Student: The target is the baseplate wedge subunit: MKEVNLYTGYIDKRDIPRVEDIVSDMINLYSEPPVLAEKIRDALYHAFFRVYIVDVIKHDRSVTNEDYDYEIRVEEASPTHVNFNTYGKFY

The starting nanobody, numbered sequentially, is: EVQLVESGGGLVQPGGSLRLSCTTSTSLSSLSIVGWYRQAPGKQRELVASIFSFGYILYADSMKGRFTISRDNARNTVFLEMNNLTTEDTAVYYCNANRRVGRYSADKYWGQGTQVTVSS

Predicted starting complex, target first:
């Protein structure tokens, strides 16, 4: 059983369970953060037709004192969310 | 318990085509992921293609354009259409399914495998 801390930003509360299901599906197929982040982004785009920012941190809890195996952030990318400007900008 | 039954394997010439079927003992909508893996002699089992309950499809990069995964929910069946086969596609092909059983956990089920042999 994996311990996951999922942070969501700018996502409708009614969509959160479906976002969680998609994240869960991808964690059960991929383990490495860059691949996992890419697959989560792609799956969410398919499901919602919206662009998401996804960050994944993986912890080895056998050698660290972390509470989670993964920490994952999923934020909807939208021009209406003011601080969205890491790569291509939506203004 | 979910049972998976593969069919459609066999001997085919290079350049030929095969269609594999995987019939599940439960509704496809109760399975979060159904897909195909393959294992060639001396190699690790590798993902070929997956289809998710919400319709998302993944292919391994090497299979894109030659293989097509699809499903028939009424028949609880997932298909793999394989075209332009080469001897490197020779392997046992396994159906695999995931069912969510908790937060971030799934039960995994495997079929018995069906042999695909590409030889002249």
């Amino acid at each position: 059983m994996k311990e996951v801390n999922l942070y969501t930003g700018y996502i409708d509360k009614r969509d959160i369970p479906r976002v969680e299901d998609i994240v869960s599906d991808m964690i059960n197929l991929y383990s490495e953060p860059p691949v996992l982040a890419e697959k989560i982004r792609d799956a969410l785009y398919h499901a919602f037709f919206r662009v998401y920012i996804v960050d994944v941190i993986k912890h080895d809890r056998s050698v660290t004192n972390e509470d989670y195996d993964y920490e994952i952030r999923v934020e909807e990318a939208s021009p209406t969310h003011v601080n969205f400007n890491t790569y291509g900008k939506f203004y | 318990e979910v049972q998976l039954v593969e069919s459609g394997g066999g001997l085919v010439q290079p350049g030929g085509s095969l269609r594999l079927s995987c019939t599940t003992s439960t509704s496809l909508s109760s399975l979060s992921i159904v897909g195909w893996y393959r294992q060639a002699p001396g190699k690790q089992r590798e993902l070929v293609a997956s289809i998710f309950s919400f319709g998302y499809i993944l292919y391994a990069d090497s299979m894109k354009g030659r293989f097509t995964i699809s499903r028939d929910n009424a028949r609880n069946t997932v298909f793999l259409e394989m075209n332009n086969l080469t001897t490197e596609d020779t392997a046992v092909y396994y159906c695999n399914a995931n069912r969510r059983v908790g937060r971030y956990s799934a039960d995994k089920y495997w079929g018995q495998g069906t042999q695909v042999t590409v030889s002249s």

Tutor: Every structure and binding effect here comes from computation rather than laboratory measurement.

Student: How does predicted binding shift, if at all, with Ile33 to His plus Tyr104 to His?

Tutor: Sharply downward. Originally, Ile33 in CDR1 rests on the target's Asp25 and Leu29. Tyr104 in CDR3 covers target Val4, Val23 and Ser24, and its backbone hydrogen-bonds to Ser24. The mutant cannot be placed reliably. Polar histidine may suit those valines poorly, but either substitution could be responsible.

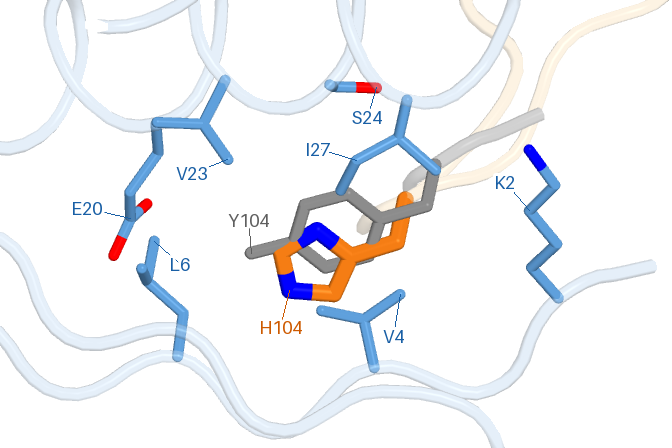
Tyr104 to His near target Val4, Val23 and Ser24, with the old side chain gray, the new orange and target residues blue. Here and below, any dashes link polar atoms that lie close in one sampled model; the text counts only contacts that most of the models share.

Student: Is modelled binding diminished by Ile33 to Tyr with Phe54 to Glu?

Tutor: Yes, greatly, and no dependable complex emerges. Phe54 in CDR2 normally sits against the target's Ile22, Ala43, His46 and Ala47. Putting a charge on that largely nonpolar patch is probably costly, though the bulkier residue at binder position 33 may contribute.

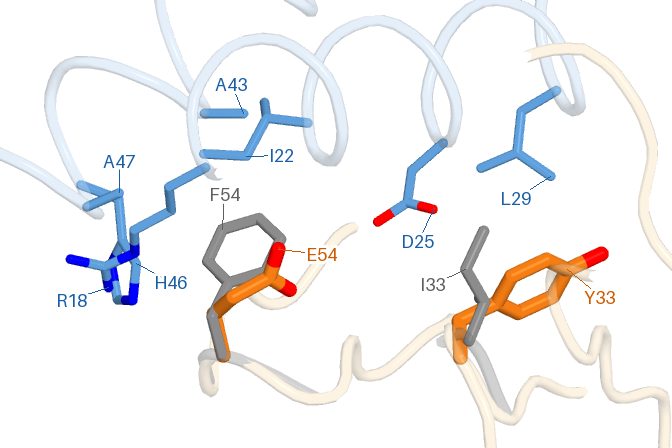
Phe54 to Glu and Ile33 to Tyr, overlaid on the earlier pose, near target Ile22, Asp25, Leu29 and His46.

Student: Claim: Ile33 to Val with Gly55 to Glu is predicted to beat the incumbent, our best design so far. Agree or disagree?

Tutor: Disagree; it is expected to bind worse. The shorter valine no longer holds contact with target Asp25 and Leu29, while Glu55 in CDR2 only grazes target His46, as glycine did. A new hydrogen bond from the binder's Phe54 backbone to His46 apparently doesn't compensate.

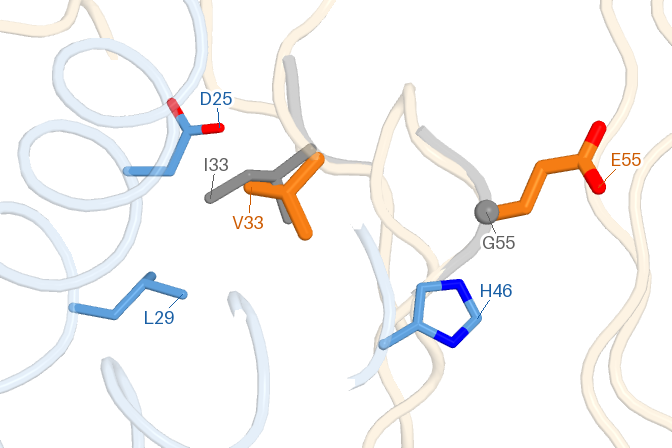
Ile33 to Val and Gly55 to Glu, with target Asp25, Leu29 and His46.

Student: Does Phe54 to Trp with Tyr104 to Ile improve predicted binding?

Tutor: No, it's roughly neutral, so the incumbent stays. Trp54 covers the same patch as phenylalanine. Ile104 keeps target Val4 and Ser24 and adds a backbone hydrogen bond to Asn28, but loses Val23. Both substitutions could be harmless, or they could cancel.

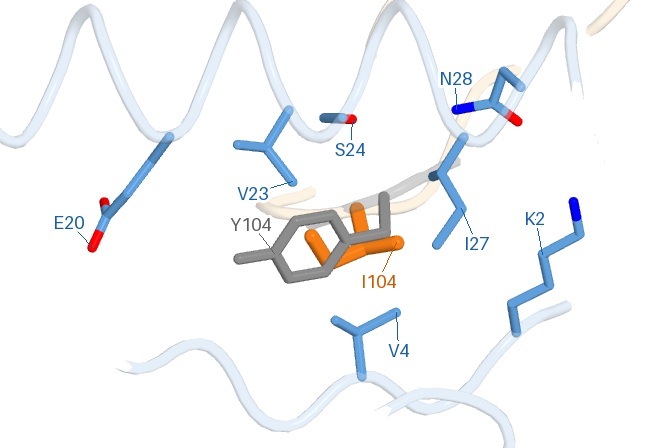
Tyr104 to Ile near target Val4, Val23, Ser24 and Asn28.

Student: Are Gly55 to Phe and Tyr104 to Phe tolerated together without loss of predicted affinity?

Tutor: No, affinity is lost. Phe55 finds no lasting partner. Phe104 extends its packing to target Leu6 and Ile27, but its backbone hydrogen bond to Ser24 disappears. That loss may matter, or binder position 55 may need glycine's flexibility.

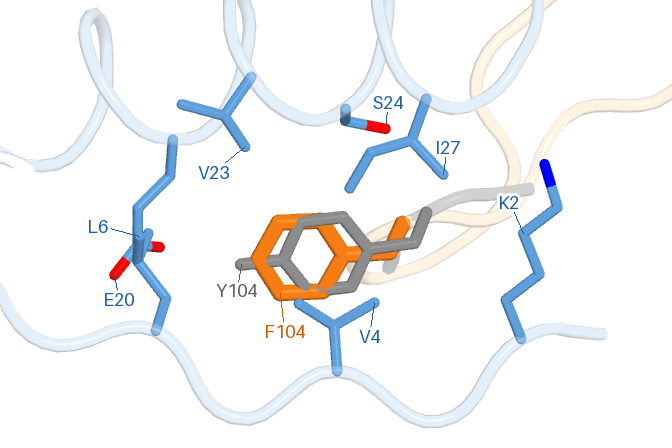
Tyr104 to Phe near target Val4, Leu6, Ser24 and Ile27.

Student: Should I prioritize Phe54 to Thr with Tyr104 to Arg?

Tutor: No; predicted binding falls steeply, and the binder's placement becomes uncertain. Both rings leave their nonpolar patches at once. Threonine is probably too small to span target Ile22 and Ala47, and arginine brings charge to the target's valines.

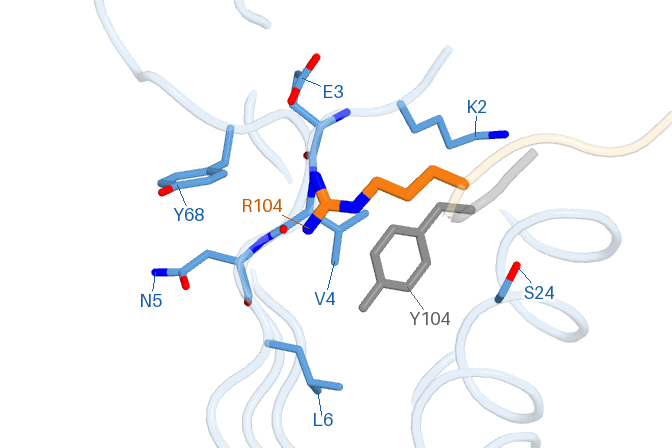
Tyr104 to Arg, overlaid on the earlier pose, near target Lys2, Val4, Leu6 and Ser24.

Student: Which way does computed binding move with Tyr56 to Phe plus Lys108 to Gly?

Tutor: Far downward, with no trustworthy binding arrangement. Tyr56 in CDR2 lies against target Met26, Asp42, Ala43 and His46, and Lys108 in CDR3 hydrogen-bonds to the backbone of target Asn28. The mutant removes the tyrosine hydroxyl and the whole lysine side chain, and their costs can't be separated.

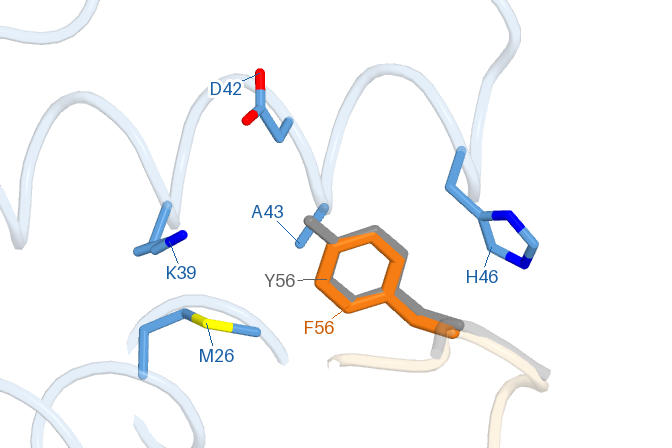
Tyr56 to Phe near target Met26, Asp42, Ala43 and His46.

Student: Is predicted binding diminished by Phe54 to Trp alone?

Tutor: No; it is enhanced, and this becomes the incumbent. Tryptophan retains target Ile22, Ala43, His46 and Ala47 and adds a hydrogen bond to Asp25, although the binder's Tyr56 loses Asp42. The indole offers both a broad nonpolar face and an NH donor, which likely explains the gain. It also suggests that Tyr104 to Ile offset this benefit earlier.

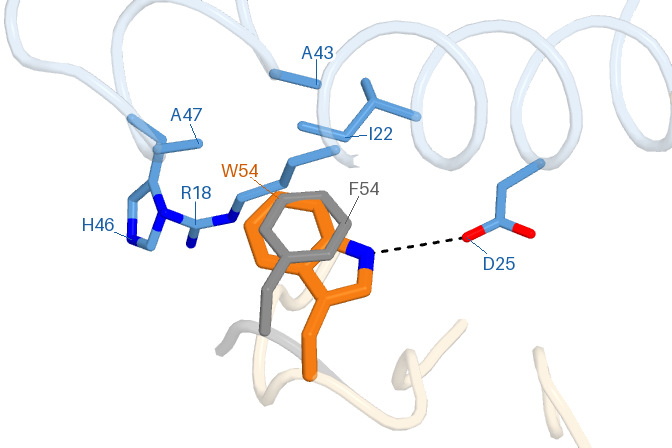
Phe54 to Trp near target Ile22, Asp25, Ala43, His46 and Ala47.

Student: Claim: Leu58 to Arg makes a better predicted binder than the incumbent. Agree?

Tutor: Disagree; it comes out much worse. Leu58 in CDR2 packs against target Met26 and Tyr30, whereas arginine makes only a hydrogen bond to Tyr30. The target's Lys39 is nearby, so repulsion between positive charges is a plausible cause.

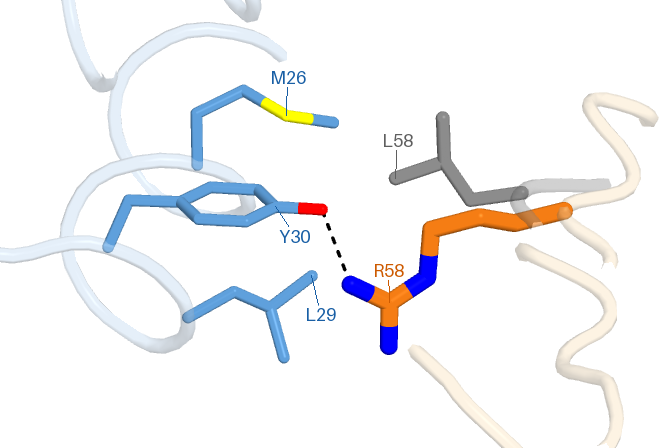
Leu58 to Arg beside target Met26, Leu29 and Tyr30.

Student: Does Tyr56 to Trp with Lys108 to Val improve modelled binding?

Tutor: No, it makes it far worse. Trp56 keeps tyrosine's contacts and reaches target Asp42, but Val108 cannot replace lysine's hydrogen bond to target Asn28. Both mutants lacking Lys108 fare badly, which hints at its value, though both also alter Tyr56.

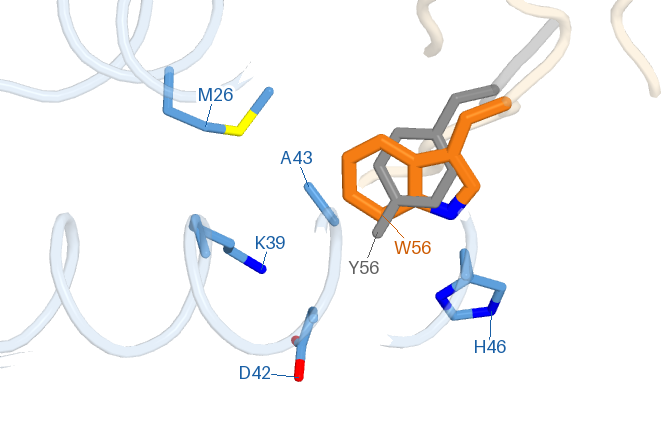
Tyr56 to Trp near target Met26, Asp42, Ala43 and His46.

Student: Is Tyr56 to Leu tolerated without loss of computed affinity?

Tutor: No, affinity drops. Leucine still touches target Ala43 and His46 but lets go of Met26, which the binder's Trp54 now contacts. Nonpolar character alone seems insufficient here; tyrosine's reach and shape probably matter.

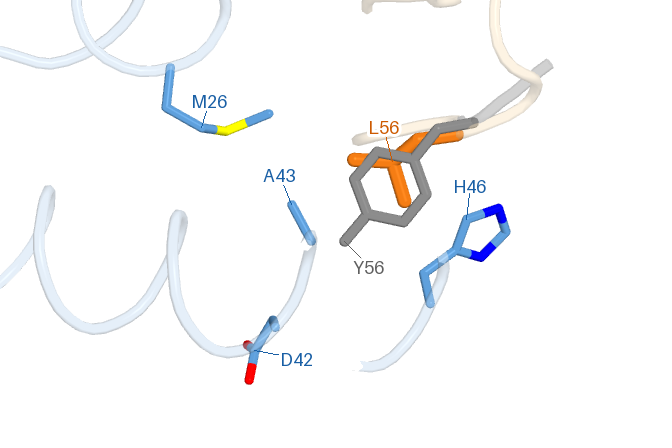
Tyr56 to Leu near target Met26, Ala43 and His46.

Student: Is Tyr104 to His with Ala106 to Asn worth prioritizing?

Tutor: No; expected binding falls a long way. In the incumbent, Tyr104 packs against target Val4, Val23, Ser24 and Ile27, with backbone hydrogen bonds to Ser24 and Asn28. Histidine merely brushes Met1, Lys2 and Ser24. Asn106 in CDR3 keeps alanine's contact with target Asn28 and adds a hydrogen bond to Ser24, so the lost tyrosine packing is the likelier cause.

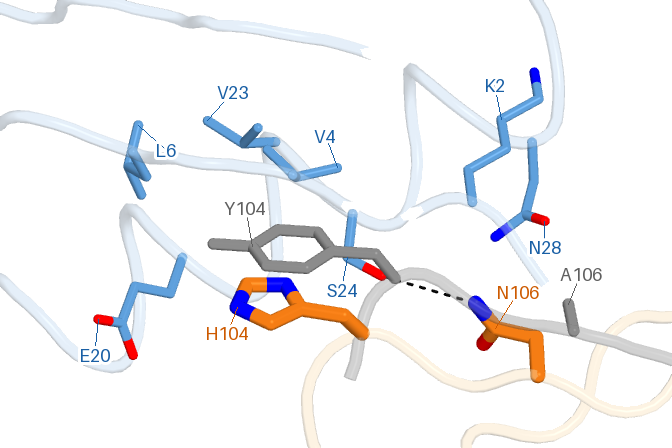
Tyr104 to His and Ala106 to Asn near target Val4, Val23, Ser24 and Asn28.

Student: How does predicted binding shift with Ser32 to Asn plus Ser105 to Asp?

Tutor: Upward, making this the incumbent. Asn32 in CDR1 hardly meets target Asp25, just like serine. In CDR3, however, Asp105 turns a glancing contact into packing on target Met1, plus a salt bridge and a hydrogen bond to the backbone of Lys2. The binder's Arg100 and Arg103 gain hydrogen bonds to target Ser24 as Tyr104 loses its own, and Arg100 also bonds to Asp21's backbone. The new charge pair probably helps, although Asp105 isn't tested alone.

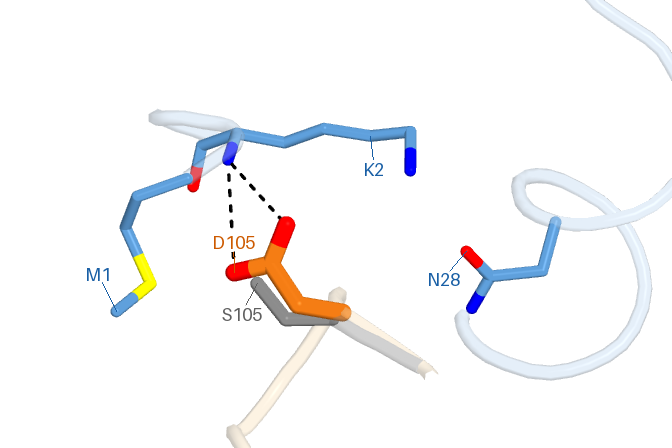
Ser105 to Asp with target Met1, Lys2 and Asn28.

Student: Does Trp54 to Gln diminish computed binding?

Tutor: Yes, severely, leaving no credible docked arrangement. Glutamine could still donate a hydrogen bond to target Asp25, but has no ring to cover Ile22, Ala43, His46 and Ala47. Together with the glutamate and threonine mutants, this suggests that aromatic packing is the position's main job.

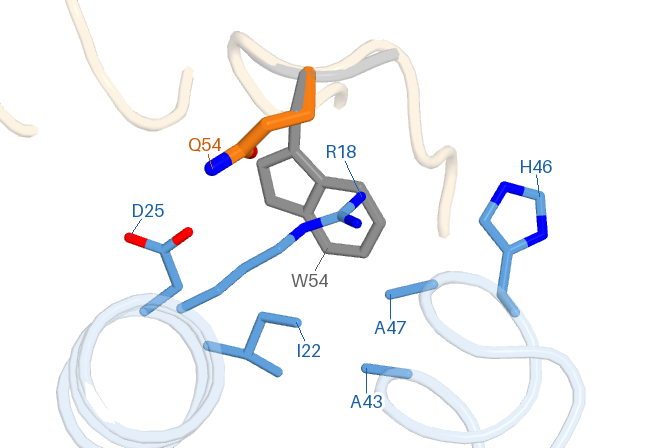
Trp54 to Gln, overlaid on the earlier pose, near target Ile22, Asp25, His46 and Ala47.

Student: Claim: Arg103 to Val with Tyr104 to Ile improves on the incumbent's predicted binding. Agree?

Tutor: Disagree; it is far worse. Val103 keeps the backbone hydrogen bond to target Ser24 but gives up arginine's packing and salt bridge with Glu20. Ile104 holds target Val4 and Ser24 but loses Ile27. Both losses may contribute.

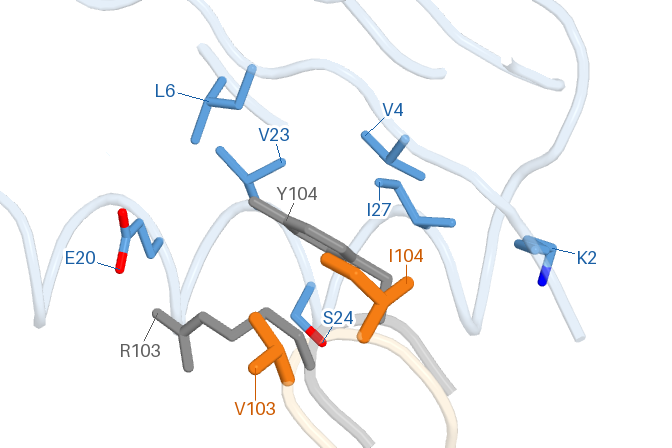
Tyr104 to Ile and Arg103 to Val near target Val4, Glu20, Ser24 and Ile27.

Student: Does Ile33 to Arg with Leu58 to Asp improve predicted binding?

Tutor: Yes, and both carry forward into the new incumbent. Asp58 trades leucine's packing on target Met26 and Tyr30 for a hydrogen bond to Tyr30 and a salt bridge with Lys39. Arg33 keeps target Leu29 but no longer packs on Asp25. The gain isn't isolated to either substitution, but charge matching at binder position 58 would fit arginine's poor showing there.

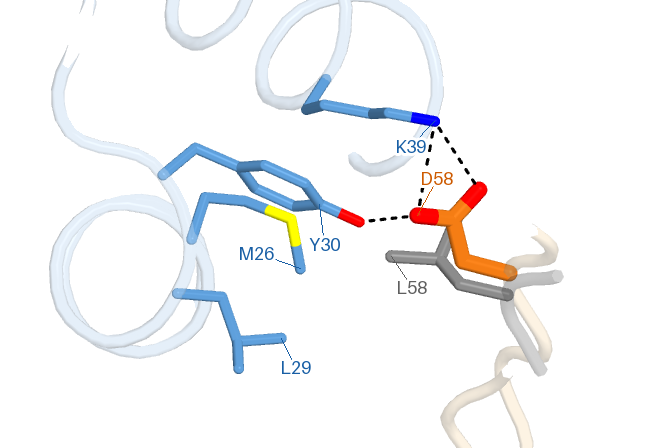
Leu58 to Asp with target Met26, Tyr30 and Lys39.

Student: Are Asn32 to His and Asp58 to Tyr tolerated without loss of modelled affinity?

Tutor: No, much is lost. His32 remains marginal to target Asp25. Tyr58 only skims target Tyr30 and Lys39, forfeiting the hydrogen bond and salt bridge. Farther away, the binder's Tyr104 loses its hold on target Lys2 and Ile27. This supports, without proving, the value of Asp58.

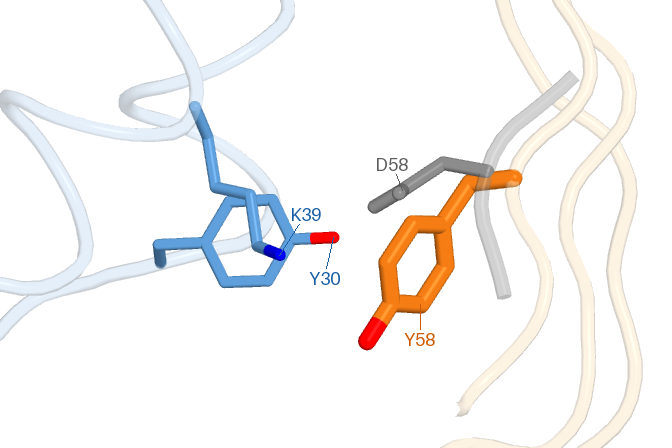
Asp58 to Tyr beside target Tyr30 and Lys39.

Student: Should I prioritize Tyr56 to Arg?

Tutor: No; predicted binding falls heavily, and the complex is no longer reliably modelled. Although target Asp42 is close enough to offer an opposite charge, flexible arginine presumably cannot reproduce tyrosine's fit against Met26, Ala43 and His46.

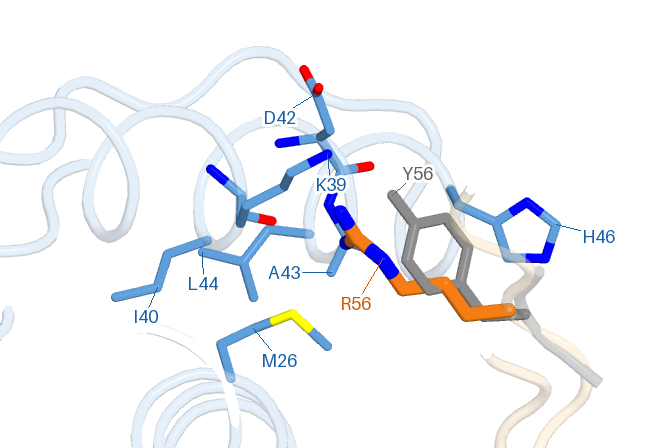
Tyr56 to Arg, overlaid on the earlier pose, near target Met26, Asp42, Ala43 and His46.

Student: Does computed binding shift with Tyr59 to Trp?

Tutor: Not appreciably, so the incumbent stays. Tyr59 in CDR2 scarcely reaches target Lys39, and Trp59 hydrogen-bonds to it through the backbone, which needs no particular side chain. The binder's Arg103 also gains contacts with target Glu20 and Asp21; why these bring no benefit is unclear.

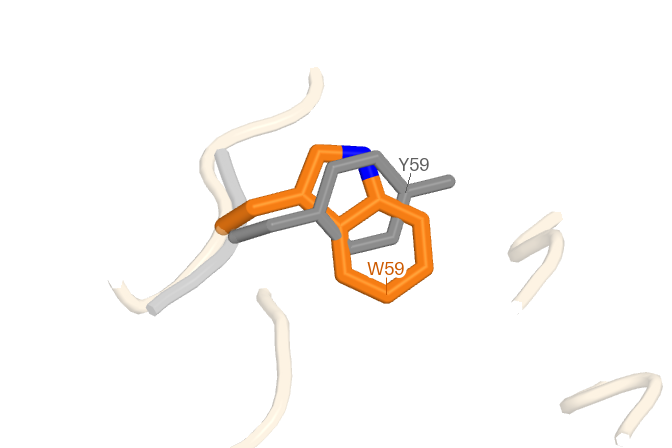
Tyr59 to Trp, with no target residue close enough to be drawn.

Student: Which design is best overall?

Tutor: The one combining Ser32 to Asn, Ile33 to Arg, Phe54 to Trp, Leu58 to Asp and Ser105 to Asp. It has a confidently modelled interface and is predicted to bind far better than the start: EVQLVESGGGLVQPGGSLRLSCTTSTSLSSLNRVGWYRQAPGKQRELVASIFSWGYIDYADSMKGRFTISRDNARNTVFLEMNNLTTEDTAVYYCNANRRVGRYDADKYWGQGTQVTVSS

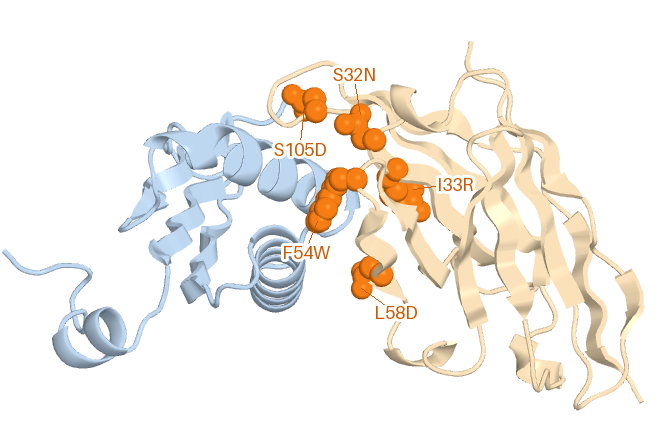
The final complex, with the target pale blue, the binder pale orange and the substituted side chains as orange spheres.

Student: What does this target want from a binder?

Tutor: The predictions favor aromatic anchors flanked by matched charges. Binder position 54 does best with tryptophan, covering target Ile22, Ala43, His46 and Ala47 while hydrogen-bonding to Asp25. Tyrosine is preferred at binder position 56, against target Met26, Ala43 and His46, and at 104, against Val4, Ser24 and Ile27.

Around these, the favored design pairs its Asp58 with target Lys39 and Tyr30, and its Asp105 with target Lys2, though both aspartates arrive with companion substitutions. It retains Arg100 against target Asp21 and Asp25, Arg103 near target Glu20, and Lys108 at target Asn28's backbone.

The predictions discourage smaller or charged replacements for the aromatic anchors and a positive charge facing target Lys39. They also give no support to replacing the binder's Gly55, or to assuming that extra contacts alone improve predicted binding.